A nanobody against an archaeal DUF211 protein

An aspartate in a loop, close to a second aspartate and a neighboring strand bearing a leucine, marks this site on a DUF211 domain-containing protein from unclassified Candidatus Bathyarchaeota. The binder is a nanobody, numbered sequentially along its chain rather than by an antibody scheme. Every structure and effect on binding here comes from computation, not experiment.

Target: MGKQRPQLSKVVLDVLKPHRPSVVELGKALSQLPGVLSINITLGEVDVDTESVKITIEGNGLNYEEIEKTIKRFGAAIHSIDEVIYS

Starting nanobody: QVQLQESGGGLVQAGGSLRLSCAASGSTSSITVMGWYRQAPGKEREFVAAIILVGGASYADSVKGRFTISRDNAKNTVYLQMNSLKPEDTAVYYCAVKSFRSSRPAYWGQGTQVTVSS

Backbone model:
């Protein structure tokens, strides 16, 4: 067997989004990205103008740049990357 | 500290348009959301519109389709294009900003009067 490099397998993101599109729509868009096996979006604070979410993405060979682009396409801001796993 | 300077208010006939501007200065690096609120006499201050990034705007139902919020990040400036104005839009309009996890705006402008005559 040849050597294998660890690949990005989990990210946890702290995100602020507009109310629309919904967390369901965001989760669907993220689930269509290559390598994604599961998406968990937990709604935090909901304010009159925005809502905060914790997004947990697990998979094999995740592409962070595509994840970030997808989130930004929804008009959302990524505050922090709270966890990463390469495996 | 953040200072907010609004401009663009005034008197306009119903059906007309106004464009409000709000420039942020000072310690602006923590600003995540910029928005507009309004307060008519005898009423509570109410949400009008907010923006996180280009394409990430939210609007109160009463202004959807008539008002457009936009943001120029290079100038730390937010705009509110108000079209098809109604007498019910008469209010003092306040620019407001908040950081990522604030439930309420941290900084407010002094307000600009918008008066819509019938």
């Amino acid at each position: 067997m040849g050597k294998q490099r660890p690949q990005l397998s989990k990210v946890v993101l702290d995100v602020l989004k507009p109310h629309r599109p919904s967390v369901v729509e965001l989760g669907k868009a993220l689930s269509q990205l290559p390598g994604v096996l599961s998406i968990n979006i937990t709604l935090g604070e909901v304010d009159v103008d925005t809502e905060s979410v914790k997004i947990t993405i697990e998979g094999n060979g995740l592409n962070y740049e595509e994840i970030e682009k997808t989130i930004k396409r929804f008009g959302a801001a990524i505050h922090s990357i709270d966890e990463v796993i390469y495996s | 500290q953040v200072q907010l300077q609004e401009s663009g208010g005034g008197l306009v006939q119903a059906g007309g348009s106004l464009r409000l501007s709000c420039a942020a200065s000072g310690s602006t690096s923590s600003i995540t959301v910029m928005g507009w609120y309004r307060q008519a006499p005898g009423k509570e201050r109410e949400f009008v519109a907010a923006i996180i990034l280009v394409g990430g705007a939210s609007y109160a139902d009463s202004v959807k389709g008539r008002f457009t919020i936009s943001r120029d990040n290079a100038k730390n400036t937010v705009y509110l294009q108000m079209n098809s104005l109604k007498p019910e839009d008469t209010a003092v309009y306040y620019c407001a900003v908040k950081s990522f996890r604030s439930s309420r705006p941290a900084y407010w402008g002094q307000g600009t009067q918008v008066t819509v005559s019938s």

Each mutant carries one or more swaps in the binder and is compared with the parent, the best design so far.

Problem. Ile52 in CDR2 rests against the target's Leu16, Lys17, Pro18 and Thr50, and Phe100 in CDR3 against its Asp14, Val15, Leu16 and His79. Would isoleucine 52 to valine with phenylalanine 100 to histidine likely compromise the binder's hold?

Solution. Yes, the predicted hold is far weaker, and no reliable pose emerges. Both swaps reduce nonpolar surface near the target's Leu16, so either could be responsible.

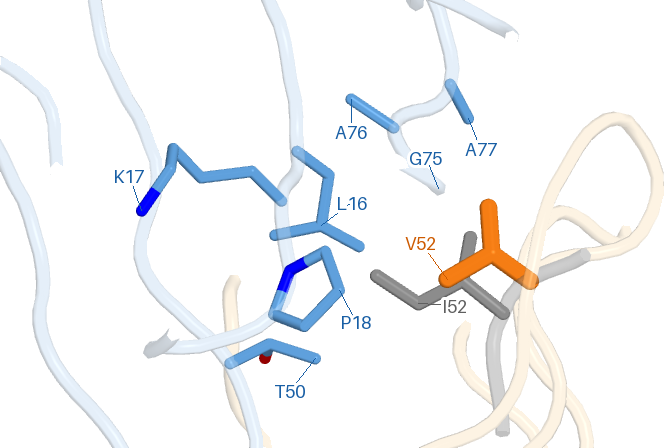
Isoleucine 52 to valine near the target's Leu16, Pro18 and Thr50, with the old side chain gray, the new one orange and target residues blue. Each close-up shows one of several predicted models, with close polar atoms joined by dashes; a bond that most other predictions lack is treated as absent in the text.

Problem. Val54 in CDR2 grazes the target's Gly75, while Arg104 and Ala106 in CDR3 make no lasting contact. Can valine 54 to glycine, arginine 104 to glycine and alanine 106 to serine together be regarded as beneficial?

Solution. No, they are predicted to be inconsequential. Gly54 only brushes the target's Lys72, Gly75 and Ala76, and the other two still find no partner.

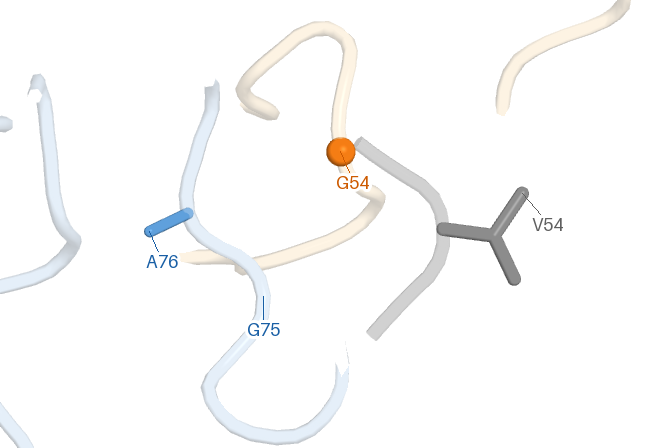
Valine 54 to glycine near the target's Gly75 and Ala76, with the old binder laid onto the new pose.

Problem. Val33 in CDR1 leans on the target's Thr50. In CDR3, Lys98 forms salt bridges with the target's Asp47 and Asp49, and Ser103 skims Asp47. How would affinity compare after valine 33 to threonine, lysine 98 to serine and serine 103 to arginine?

Solution. Predicted affinity is much lower, with no dependable pose. Removing the positive charge between two aspartates is a plausible cause, though it is not tested separately.

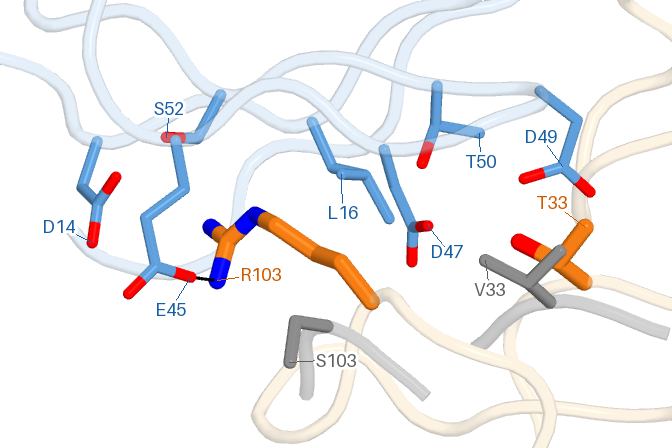
Serine 103 to arginine and valine 33 to threonine, with the target's Leu16, Asp47, Asp49 and Thr50.

Problem. Phe100 covers the target's Asp14, Val15, Leu16 and His79, and Ser102 in CDR3 grazes its Asp47. Should phenylalanine 100 to leucine with serine 102 to glutamate count as a gain of binding?

Solution. No, modelled binding falls sharply and the pose becomes uncertain. Leucine may cover less than the flat ring, or glutamate may be repelled by the acidic loop.

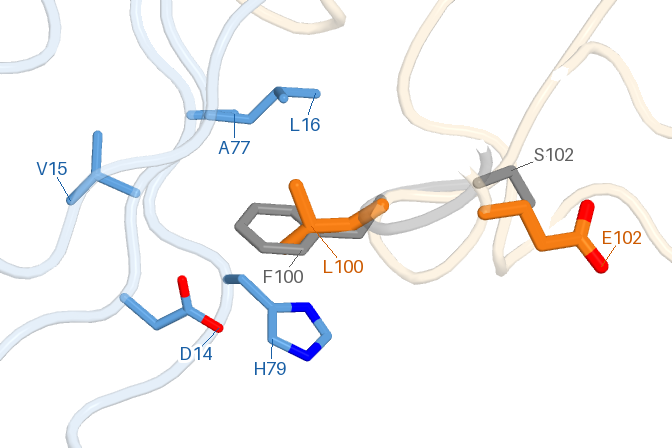
Phenylalanine 100 to leucine and serine 102 to glutamate, with the target's Asp14, Val15, Leu16 and His79.

Problem. Ala57 in CDR2 lightly touches the target's Pro18. Is alanine 57 to proline cause for worry?

Solution. Yes, binding is predicted to worsen. Proline keeps the same faint touch, so the contacts do not explain the loss.

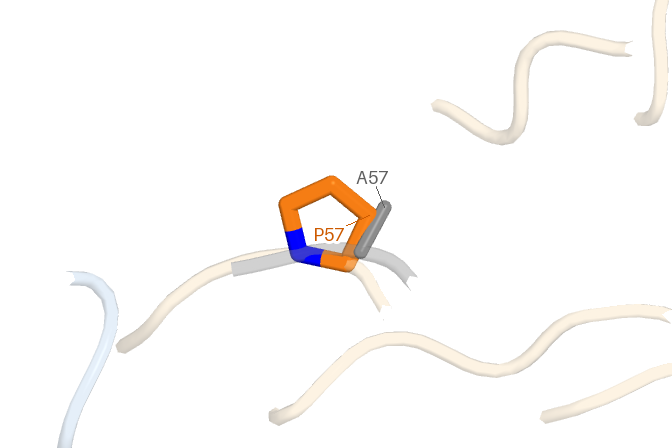
Alanine 57 to proline, with no target residue close enough to draw.

Problem. Ser58 in CDR2 sits against the target's Asp49 and hydrogen-bonds to its backbone. Would serine 58 to tyrosine likely loosen the hold?

Solution. Yes, the computed hold weakens greatly, leaving no credible pose. Tyrosine's hydroxyl lies beyond a bulky ring and probably cannot reproduce serine's close-range bond.

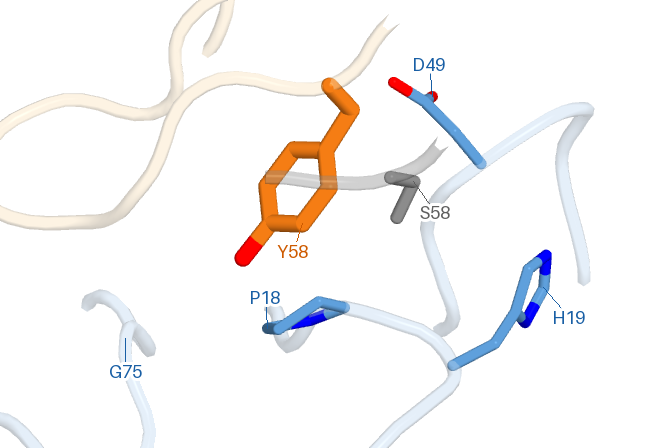
Serine 58 to tyrosine near the target's Pro18, His19 and Asp49.

Problem. Thr32 in CDR1 lies against the target's Leu16, and Val54 brushes its Gly75. Do threonine 32 to isoleucine and valine 54 to phenylalanine benefit engagement?

Solution. No, predicted engagement is about the same. Ile32 only grazes the target's Leu16 and Phe54 finds no stable contact, so the added nonpolar bulk seems to go unused.

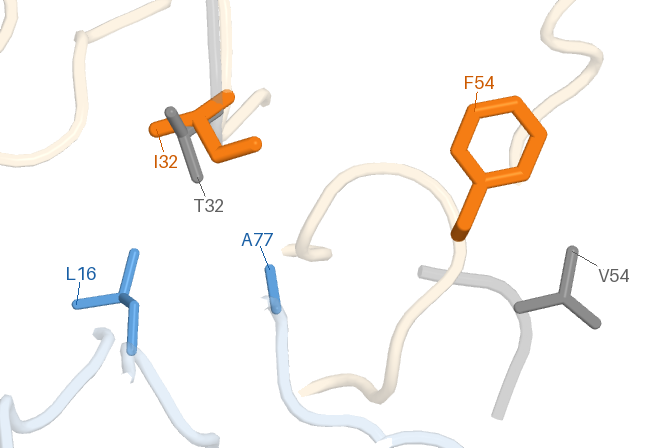
Threonine 32 to isoleucine and valine 54 to phenylalanine, with the target's Leu16 and Ala77.

Problem. Gly56 in CDR2 skims the target's Pro18 and Gly75, and Arg101 in CDR3 forms a salt bridge with its Asp14. Imagine a mutant with glycine 56 to histidine and arginine 101 to lysine. How would its affinity compare?

Solution. Expected affinity is far lower, and the pose is unresolved. Histidine may crowd the loop, or lysine, although still positive, may lack arginine's reach.

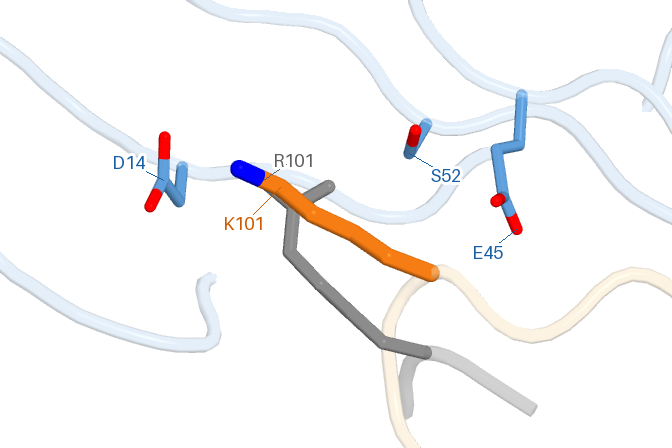
Arginine 101 to lysine near the target's Asp14, Glu45 and Ser52.

Problem. Ala50 in CDR2 rests on the target's Asp49, while Ala57 and Ser102 graze its Pro18 and Asp47, respectively. Do alanine 50 to serine, alanine 57 to proline and serine 102 to glycine make a gain-of-binding mutant?

Solution. Yes, it gains predicted binding and becomes the parent, with all three swaps. Ser50 adds a hydrogen bond to the target's Asp49, while Pro57 and Gly102 keep their light touches. The bond is a tempting explanation, especially as proline alone is unfavorable in the starting design, but this mutant cannot apportion credit.

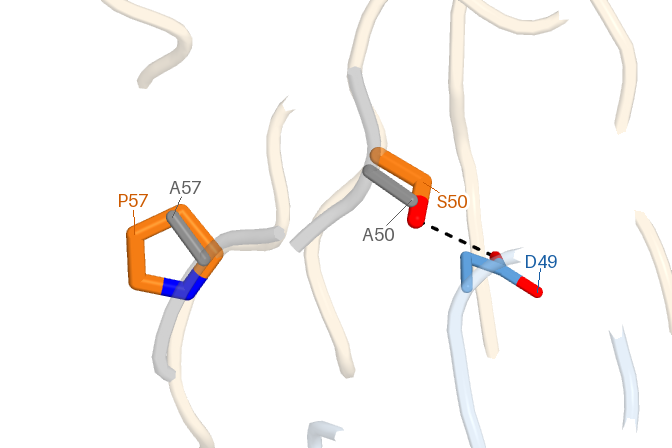
Alanine 50 to serine and alanine 57 to proline, with the target's Asp49.

Problem. Val33 now only brushes the target's Leu16 and Asp49. Is there reason to fear valine 33 to glycine?

Solution. Yes, binding is predicted to worsen greatly, with no trustworthy pose. Such faint contacts hardly explain this. Valine may instead support the shape of the binder's loops.

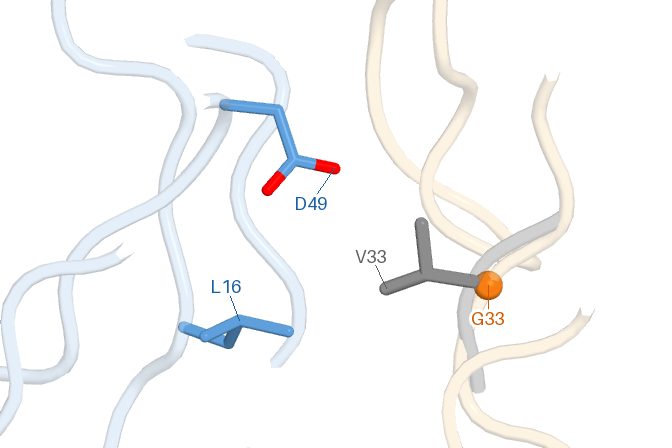
Valine 33 to glycine near the target's Leu16 and Asp49, with the mutant laid onto the parent's pose.

Problem. In this parent, Arg101 merely grazes the target's Glu45. Would arginine 101 to phenylalanine likely compromise the hold?

Solution. Yes, the modelled hold weakens, even though the ring settles against the target's Val15, Leu16, Ser52 and His79. Positive charge near the target's Asp14 and Glu45 may be worth more than that packing.

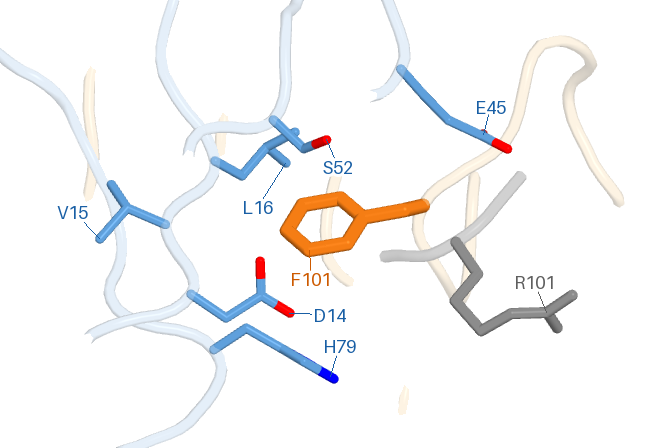
Arginine 101 to phenylalanine among the target's Asp14, Val15, Leu16, Glu45, Ser52 and His79.

Problem. Val54 now presses against the target's Ala77. Can valine 54 to glycine, on its own, be regarded as beneficial?

Solution. Yes, the predicted benefit is large, and this mutant becomes the parent. Gly54 just brushes the target's Ala76, so its contacts do not explain the gain. Glycine may let CDR2 settle more comfortably. The same swap belongs to an earlier neutral mutant, so its value seems to depend on the surrounding sequence.

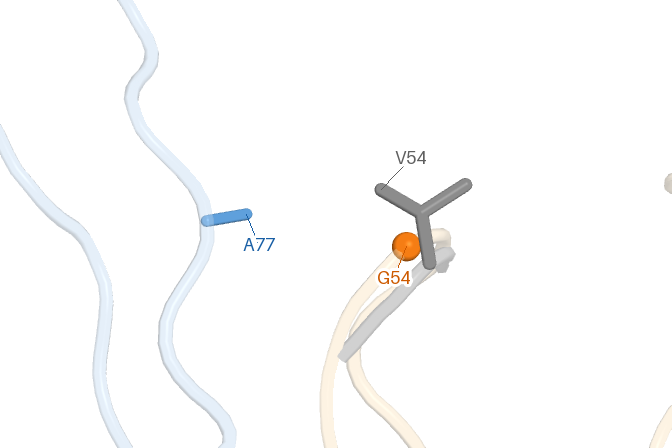
Valine 54 to glycine beside the target's Ala77.

Problem. Leu53 in CDR2 grazes the target's Ala77, Gly56 now shares a backbone hydrogen bond with its Gly75, and Ser103 skims its Glu45 and Asp47. How would affinity compare after leucine 53 to glutamate, glycine 56 to proline and serine 103 to histidine?

Solution. Computed affinity is much lower, without a convincing pose. Proline lacks an amide hydrogen and restricts the backbone, which could break the bond, but the other swaps may contribute.

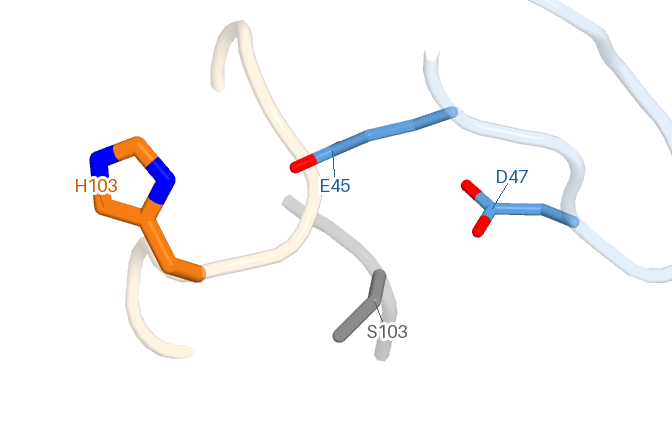
Serine 103 to histidine near the target's Glu45 and Asp47, with the mutant laid onto the parent's pose.

Problem. Gly54 brushes the target's Ala76, Ser58 bonds to the backbone of its Asp49, and Ser103 skims its Glu45 and Asp47. Should glycine 54 to lysine, serine 58 to arginine and serine 103 to proline be considered a gain?

Solution. No, predicted binding drops steeply and no clear pose remains. Arginine, like tyrosine, may be too large at 58, although losing Gly54 or stiffening CDR3 could also matter.

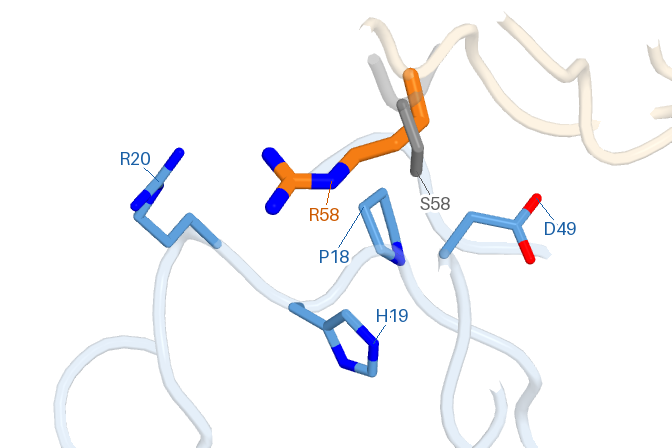
Serine 58 to arginine near the target's Pro18, His19, Arg20 and Asp49.

Problem. Thr32 now lightly touches the target's Leu16, and Leu53 its Ala77. Should threonine 32 to serine with leucine 53 to valine raise concern?

Solution. No, binding is predicted to improve, and both swaps pass into the new parent. Ser32 grazes the target's Leu16 and His79, Val53 still brushes its Ala77, and Phe100 gains packing against its Ser52. Smaller side chains may allow closer seating, though neither swap is tested alone.

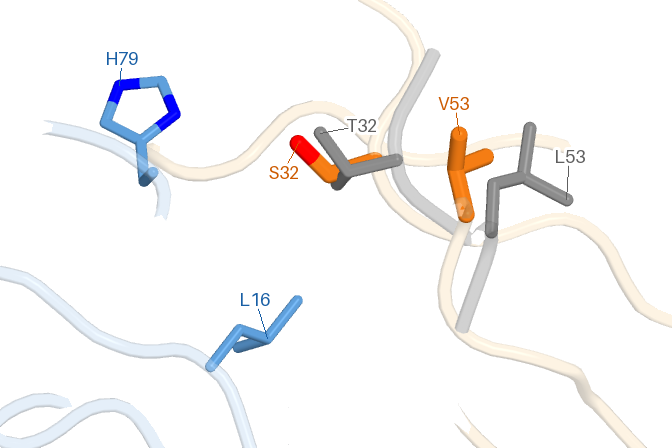
Threonine 32 to serine and leucine 53 to valine, with the target's Leu16 and His79.

Problem. Ser50 hydrogen-bonds to the target's Asp49, Ile52 lies against its Leu16, Lys17, Pro18 and Thr50, and Ser103 skims its Glu45 and Asp47. Would serine 50 to asparagine, isoleucine 52 to tryptophan and serine 103 to arginine likely weaken the hold?

Solution. Yes, the predicted hold is far weaker, with no secure pose. All three side chains grow, and those at 50 and 52 may overfill closely fitted spaces.

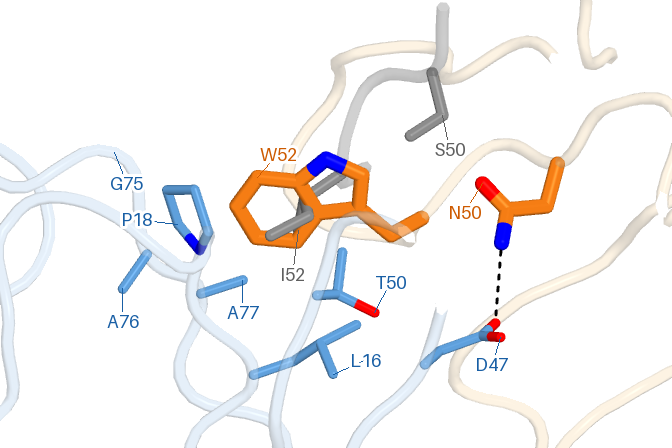
Isoleucine 52 to tryptophan and serine 50 to asparagine, with the target's Leu16, Pro18, Asp47 and Thr50.

Problem. Ala106 has no lasting contact with the target. Is alanine 106 to serine beneficial for engagement?

Solution. No, its computed effect is negligible, and the parent keeps alanine. Serine finds no partner either, as suits a position outside the interface.

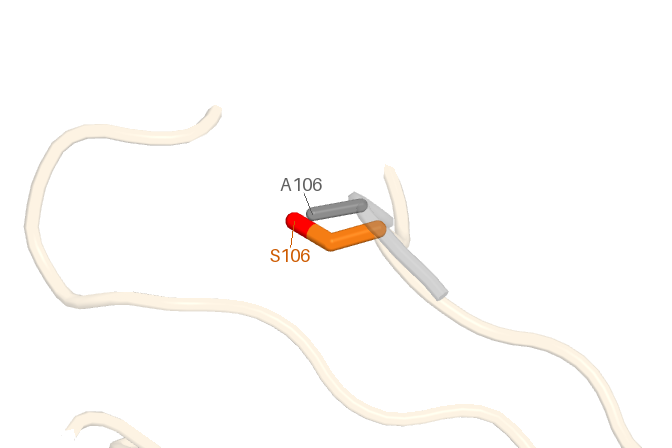
Alanine 106 to serine, with no target residue within drawing range.

Problem. Ser50 both rests on the target's Asp49 and hydrogen-bonds to it. Imagine a binder differing only by serine 50 to alanine. How would its affinity compare?

Solution. Predicted affinity is much lower. Alanine still rests on the target's Asp49, but the bond disappears and Ser58 loses its packing there, while Val33 gains packing on the target's Thr50. This swap isolates the hydroxyl, which probably helps anchor the aspartate.

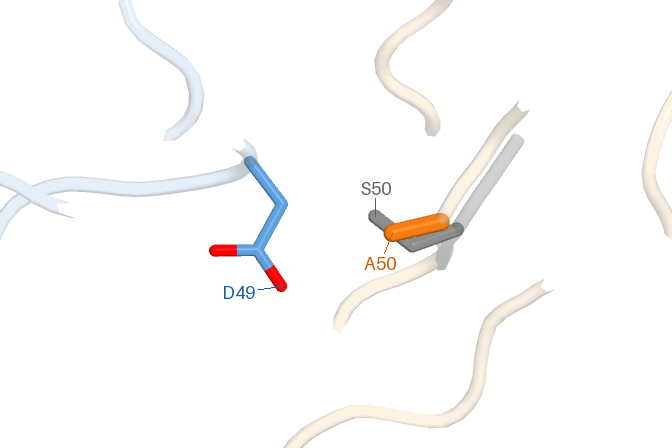
Serine 50 to alanine beside the target's Asp49.

Problem. Gly55 in CDR2 brushes the target's Gly75, Ala76 and Ala77, and Arg101 grazes its Asp14 and Glu45. Do glycine 55 to arginine and arginine 101 to leucine yield a gain of binding?

Solution. No, the modelled loss is large and the pose unreliable. Arginine may not fit where CDR2 approaches the target's backbone, and leucine removes a charge near acidic residues. Either could account for it.

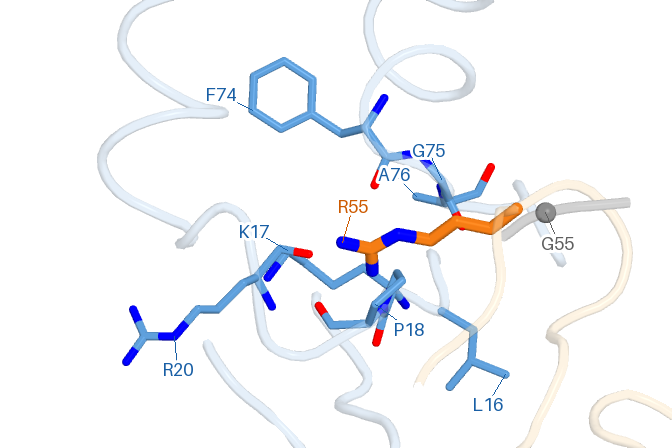
Glycine 55 to arginine near the target's Pro18, Gly75 and Ala76, with the mutant laid onto the parent's pose.

The best design overall carries threonine 32 to serine, alanine 50 to serine, leucine 53 to valine, valine 54 to glycine, alanine 57 to proline and serine 102 to glycine. Its interface is modelled with confidence, and its predicted binding is far better than at the start.

Final nanobody: QVQLQESGGGLVQAGGSLRLSCAASGSTSSISVMGWYRQAPGKEREFVASIIVGGGPSYADSVKGRFTISRDNAKNTVYLQMNSLKPEDTAVYYCAVKSFRGSRPAYWGQGTQVTVSS

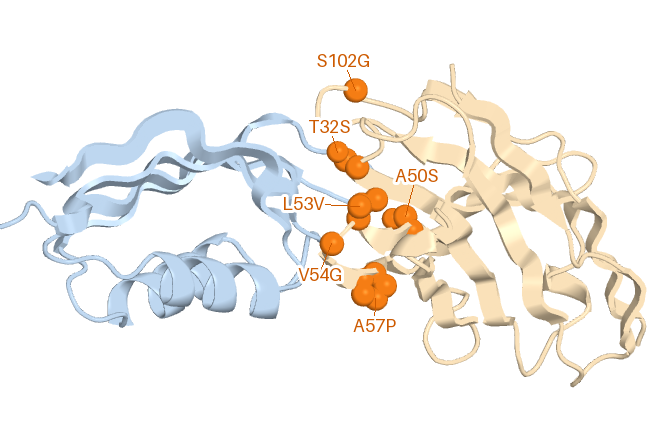
The whole final complex, with the target pale blue, the binder pale orange and side chains that differ from the start as orange spheres.

The predictions favor a binder that surrounds the target's Asp49. Small hydroxyl side chains suit binder positions 50 and 58, with Ser50 bonding to the aspartate and Ser58 to its backbone. Lys98 supplies positive charge to the target's Asp47 and Asp49 and hydrogen-bonds to its Thr50, while framework Phe47 rests on its Val48 and Asp49.

Around the target's Leu16, they favor branched, nonpolar Ile52 and aromatic Phe100, although both are only ever changed alongside other swaps. Near the target's Gly75 and Ala76, they favor glycines at binder positions 54 to 56, with Gly56 bonding backbone to backbone.

They disfavor losing the hydroxyl at 50, adding bulk at 58, stripping the side chain from Val33 and trading Arg101 for a nonpolar residue, even one that packs more extensively.